Mutating a minibinder against a bacterial ArsR family transcriptional regulator

Target sequence: MLETIFGSKNRERVLQFILANNEGYAKEIADFYATSLDPIQKQLEKLELGGVLVSKNVGRTRLFFFNPRYAFLNELKALLEKARSYYSPEEIERLTMRRKRPRRAGKPL

Starting binder: SESSESSEEMEEIKKAIKIKMEKLFDKMIFAPVDNDDQKEEMKMMIKVMLELLEIYMEIERAAKAG

Predicted complex (target, then binder):
């Protein structure tokens, strides 16, 4: 498992989730990885502060996605894809099978 | 012994790669990029990270096969 290559397990979790799903909010990411909400929220906020992610409010949910104006977005995605290629097949399937169904815009009410 | 020493050397290389990757990733996220020279340096750092990742995984694969 390569969760610590990028210096933080939760940083890699956040980035890989958003790479696979194009977007995410803190609770769904924390639930996906069965981990605490607060560390996930902190990583999302750090990455937004650094300009890697941006967010928008959709109802009561803050939805994060890659900043399309981040200067190294293509390079970052290539790095994340390379790292994902070394995950176990089960991890890849679990992470990427969510893309087979269209994601609803917004949040559950 | 050489066999035991070689295995320990591979683990030390993996640790060094992880430390370097963490530092490079922090620079990627937080270092200012105010001019074209800094942008080019960042692109080179990302290329280095891709190469380090490949080396890391080659070591992992070899250890798993052994």

All structures and changes in binding described here are computed predictions, not experimental observations.

Q: What is your best estimate: does mutating binder Ile46 to Arg strengthen, weaken or preserve binding?

A: Weakens, by this estimate. Ile46, in the second helix, rests against target Phe72 and Glu75. With Arg the binder cannot be placed reliably, perhaps because a long, charged side chain fits poorly there. The starting design remains the incumbent, the best so far.

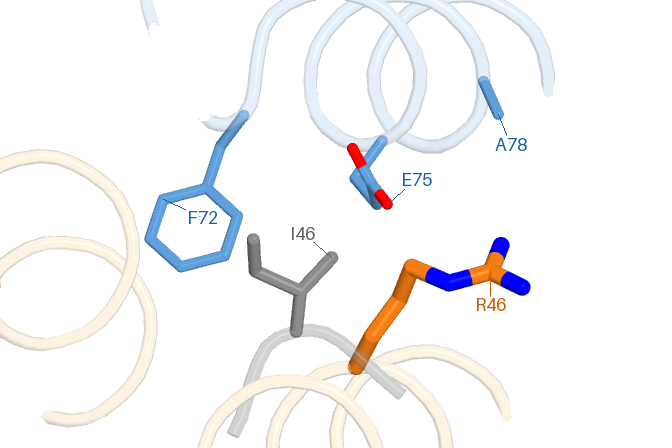
Ile46 to Arg near target Phe72, Glu75 and Ala78, with the old side chain gray, the new one orange and target residues blue. Here and below, any dashes link polar atoms that lie close in one sampled model; the discussion ignores those that don't recur across predictions.

Q: If you tried Met28 to Gln and Ile46 to Val, what would you anticipate for binding?

A: A predicted decline, so neither is kept. The smaller Val46 still meets target Glu75 but loses Phe72. In the first helix, Gln28 gives up methionine's faint contact with target Tyr70 and Leu76. Both mutations remove nonpolar surface, and either could be responsible.

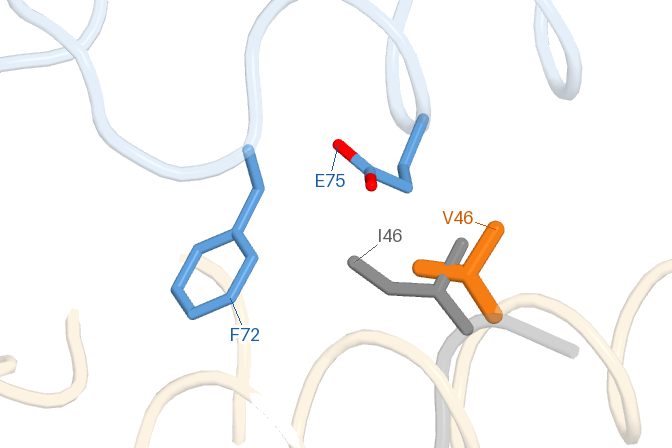
Ile46 to Val beside target Phe72 and Glu75.

Q: If Phe25 to Arg, Phe30 to Leu and Leu53 to Phe were the only differences from the incumbent, would binding remain the same?

A: No, it is predicted to fall sharply, and the incumbent stays. No dependable complex emerges. In the incumbent, Phe25 lies against target Phe6, Arg11, Leu15, Leu76 and Leu79, Phe30 against Lys46, and Leu53 against Ile5, Lys82 and Ala83. Putting a charge into Phe25's largely hydrophobic site is a plausible cause, though this step does not isolate it.

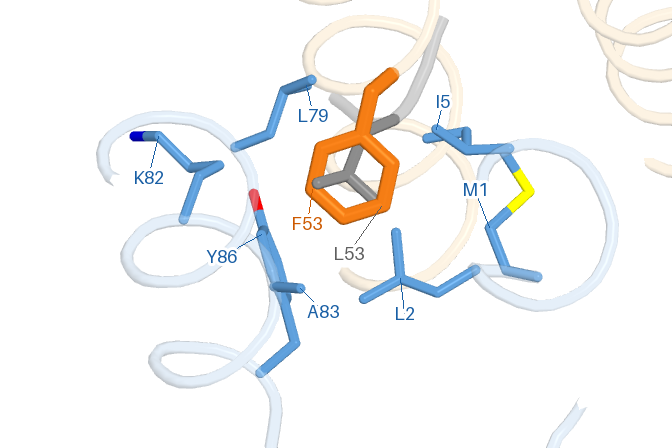
Leu53 to Phe near target Ile5, Lys82, Ala83 and Tyr86.

Q: Would you estimate that Lys18 to His, Ile29 to Leu and Leu53 to Tyr strengthen, weaken or preserve binding?

A: They strengthen it, by this estimate, and all three enter the incumbent. Where Lys18 only grazes the target, His18 sits against its Glu3 and Thr4 and hydrogen-bonds to the Thr4 backbone. Position 29 shifts from target Leu47 to Val52, and the larger Tyr53 keeps leucine's partners while reaching target Tyr86. Together these gains seem to outweigh the loss of binder Asp26's salt bridge to target Arg11.

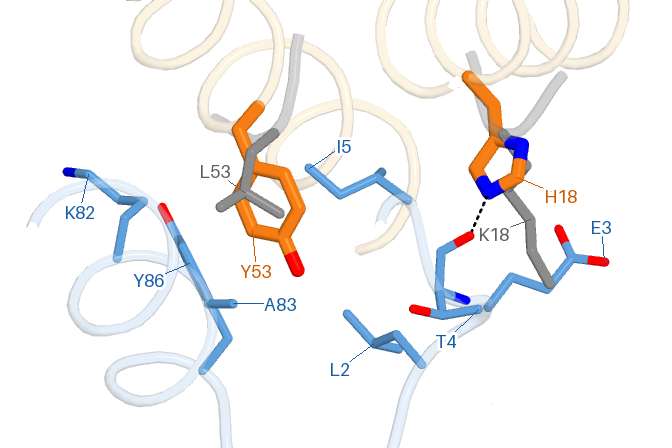
Leu53 to Tyr and Lys18 to His, with target Glu3, Thr4, Ile5, Lys82 and Tyr86.

Q: If you tried Leu50 to Gln, what outcome would you expect?

A: A decline in modelled binding, so Leu50 stays. From the second helix, leucine touches target Leu79 and Lys82, whereas glutamine holds only Leu79. A polar amide is probably a poorer partner for a leucine and the hydrocarbon stem of a lysine.

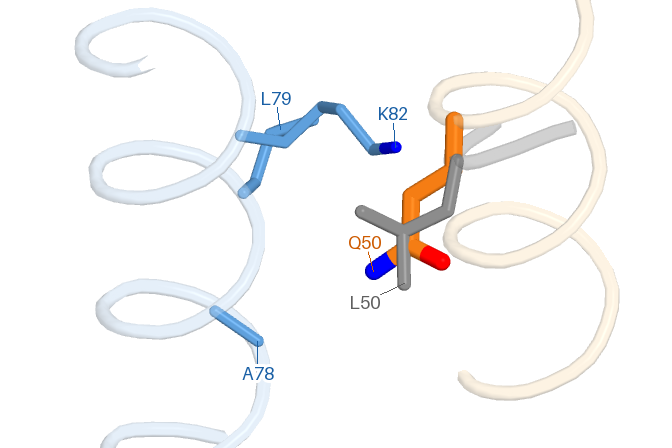
Leu50 to Gln beside target Ala78, Leu79 and Lys82.

Q: With Leu29 to Phe, Ile46 to Arg and Glu54 to Asp, would binding remain the same?

A: No, a large decrease is predicted, and the set is dropped. In the incumbent, Leu29 meets target Val52, Ile46 meets Phe72 and Glu75, and Glu54 forms a salt bridge with Lys82. The mutant's placement is too uncertain to read contacts from. Arg46 is a suspect, having already done poorly alone.

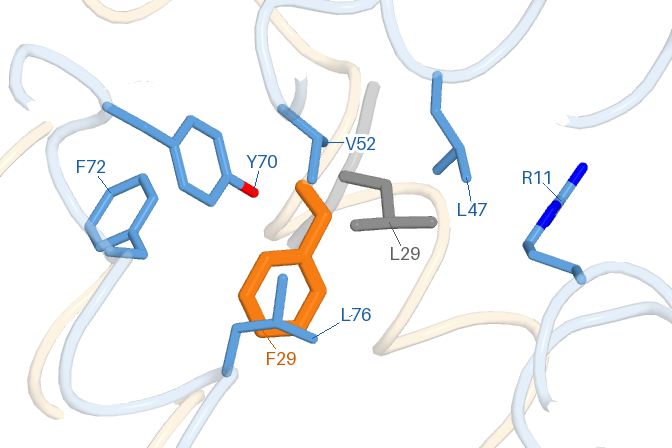
Leu29 to Phe near target Leu47, Val52 and Tyr70.

Q: By your estimate, does Leu50 to Lys strengthen, weaken or preserve binding?

A: Weakens, as computed, and leucine again stays. Lys50 still reaches target Leu79 and Lys82, but binder Tyr53 loses its contact with Lys82. Like charges may repel here, and the glutamine result suggests a broader preference for a nonpolar side chain.

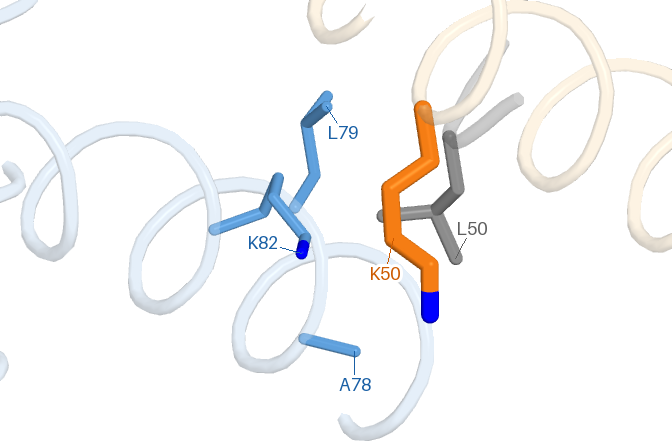
Leu50 to Lys beside target Ala78, Leu79 and Lys82.

Q: What would you anticipate from Glu22 to Met, Leu29 to Thr and Met49 to Gln?

A: A steep predicted decline, so none is kept. The original residues touch target Ile5, Val52 and Leu79, respectively, while the mutant has no trustworthy placement. Making positions 29 and 49 polar may spoil hydrophobic contacts, but the effects cannot be separated.

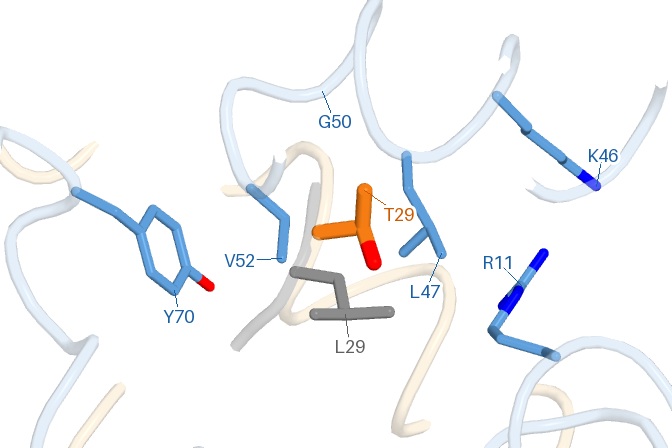
Leu29 to Thr near target Leu47, Val52 and Tyr70.

Q: If Phe25 to Trp were the only difference, would binding remain the same?

A: No, it is predicted to drop sharply, so the first helix retains Phe25. Tryptophan keeps target Phe6 and Leu76 and adds Arg11 and Leu15, but loses Leu79. Elsewhere, binder Met28 leaves target Phe72, and binder Lys43 leaves target Glu75. The larger ring may be forcing the binder to sit differently.

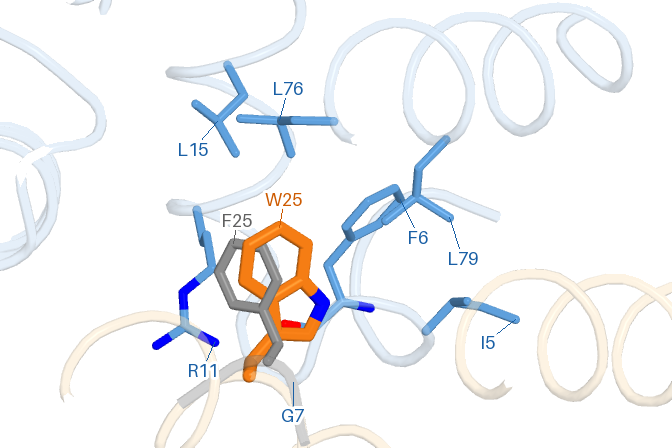
Phe25 to Trp among target Phe6, Arg11, Leu15, Leu76 and Leu79, with the old binder laid onto the new pose.

Q: Does Glu22 to Asp strengthen, weaken or preserve binding?

A: Weakens it greatly, by this estimate, so Glu22 stays. The shorter side chain, in the first helix, trades target Ile5 for Gly7. Binder Asp26 regains its salt bridge to target Arg11, but binder Met28 and Lys39 lose target Phe72, and Lys43 loses Glu75. Even with charge conserved, the binder appears to shift away from that patch.

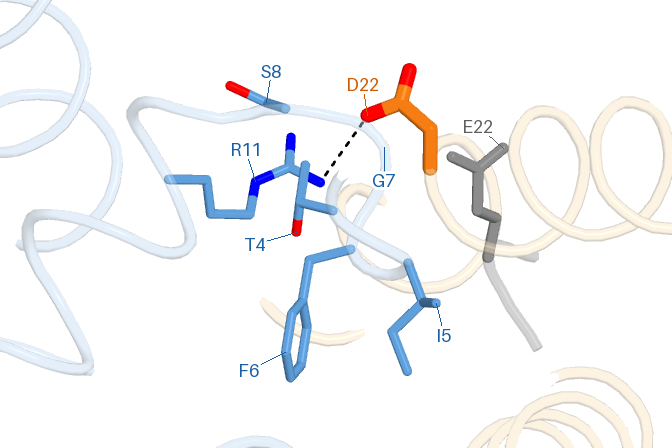
Glu22 to Asp near target Ile5, Gly7 and Arg11.

Q: If you tried Glu54 to Asp alone, what would you anticipate?

A: A predicted improvement, and Asp54 joins the incumbent. It keeps the salt bridge to target Lys82, now also nestles against that residue, and hydrogen-bonds to target Tyr86, although binder Ile46 loses target Phe72. The shorter acid seems better placed to serve both partners, a benefit that its earlier companions may have masked.

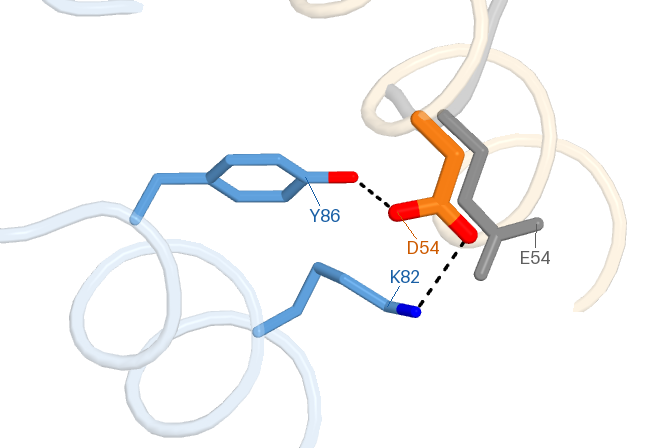
Glu54 to Asp beside target Lys82 and Tyr86.

Q: If Glu22 to Phe were the only difference, would binding remain the same?

A: Yes, roughly, as modelled, and the incumbent stands. The ring keeps target Ile5 and adds Gly7. Position 22 apparently needs no negative charge; reaching Ile5, which glutamate and phenylalanine do and aspartate does not, may matter more.

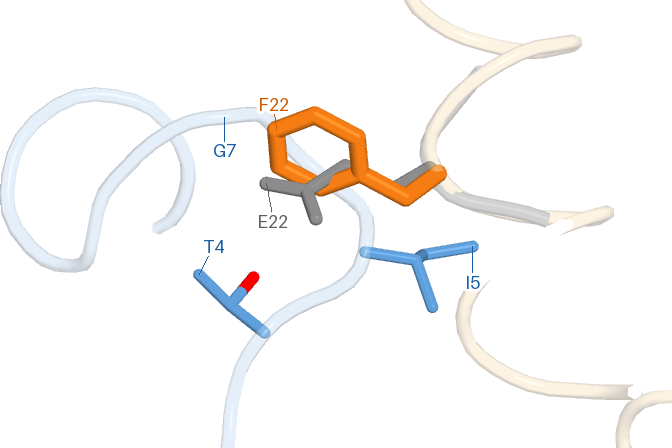
Glu22 to Phe near target Thr4, Ile5 and Gly7.

Q: Do Leu50 to Ala and Tyr53 to Phe strengthen, weaken or preserve binding?

A: They weaken it greatly, by this estimate, and both are dropped. Ala50 keeps target Lys82 but loses Ala78 and Leu79. Phe53 retains tyrosine's partners and adds target Leu2. The lost packing at 50 looks the likelier cause, though the missing hydroxyl could contribute.

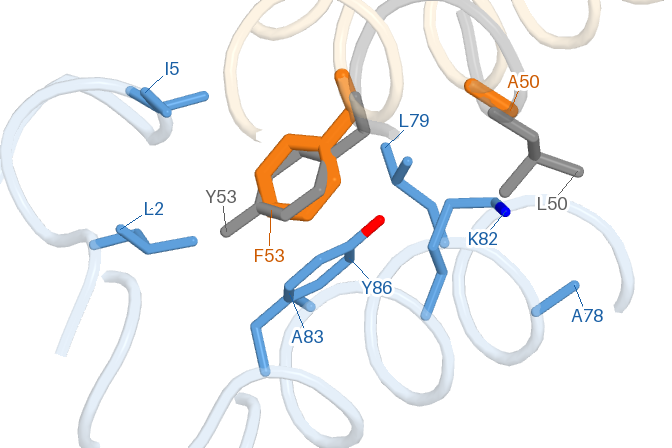
Tyr53 to Phe and Leu50 to Ala, with target Leu2, Ala78, Leu79, Lys82 and Tyr86.

Q: What would you anticipate from Met28 to Leu and Met57 to Ser?

A: A computed decline, so both methionines stay. Leu28 preserves the backbone hydrogen bond to target Tyr70 and the contacts with Phe72 and Leu76, but misses Leu79. Ser57 still touches target Tyr86, with a smaller, polar side chain. Either loss of nonpolar reach could matter.

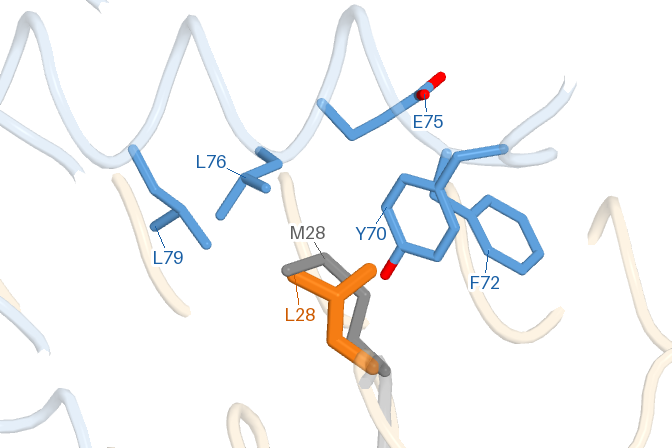
Met28 to Leu near target Tyr70, Phe72, Leu76 and Leu79.

Q: With Met45 to Lys and Glu60 to His, would binding remain the same?

A: No, it is predicted to increase, and both enter the incumbent. Late in the second helix, His60 settles against target Leu2, which glutamate only brushes; a ring plausibly suits leucine better than a carboxylate does. Neither residue at 45 has a lasting target contact, though an indirect contribution remains possible.

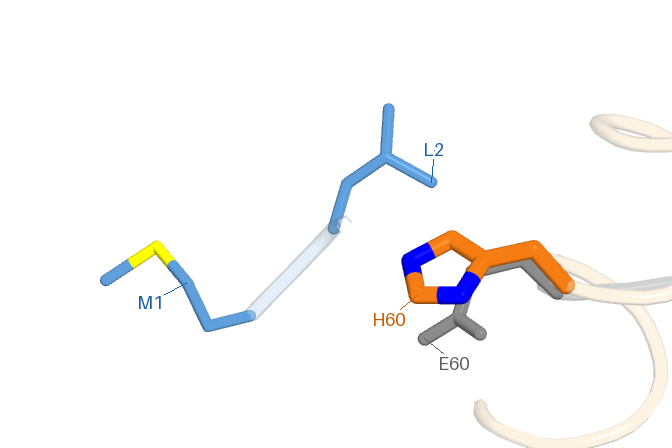
Glu60 to His beside target Met1 and Leu2.

Q: Do Asn35 to Ser, Glu41 to Asp and Leu52 to Glu strengthen, weaken or preserve binding?

A: They roughly preserve it, by this estimate, and are not adopted. Position 35, in the loop, and positions 41 and 52, in the second helix, make no consistent target contact before or after, which probably explains the result.

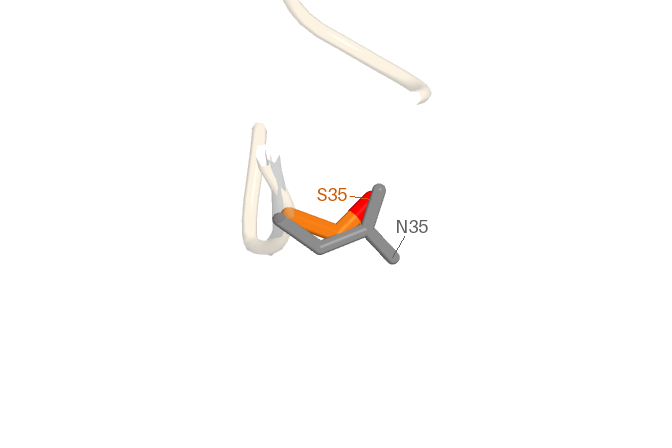
Asn35 to Ser, with no target residue close enough to draw.

The best design overall carries His18, Leu29, Lys45, Tyr53, Asp54 and His60, and is predicted to bind far better than the start.

Final binder: SESSESSEEMEEIKKAIHIKMEKLFDKMLFAPVDNDDQKEEMKMKIKVMLELYDIYMEIHRAAKAG

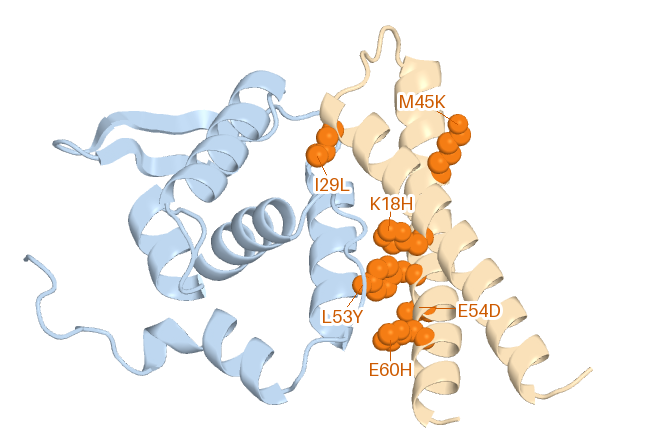
The final complex, with the target pale blue, the binder pale orange and side chains that differ from the start as orange spheres.

The predictions favor a closely fitted nonpolar core: binder Phe25 against target Phe6, Leu76 and Leu79, binder Met28, Ile46, Met49 and Leu50 around that same Leu79, and binder Leu29 on target Val52. At the rim, they favor a short acid at 54 for target Lys82 and Tyr86. Rings also appear welcome there, though each arrives with other mutations: Tyr53 by target Tyr86, His18 by target Thr4 and His60 by target Leu2.

They disfavor arginine at 46, polar or charged side chains at 50, tryptophan at 25 and aspartate at 22. Less directly, they also argue against shrinking the core side chains or making them polar.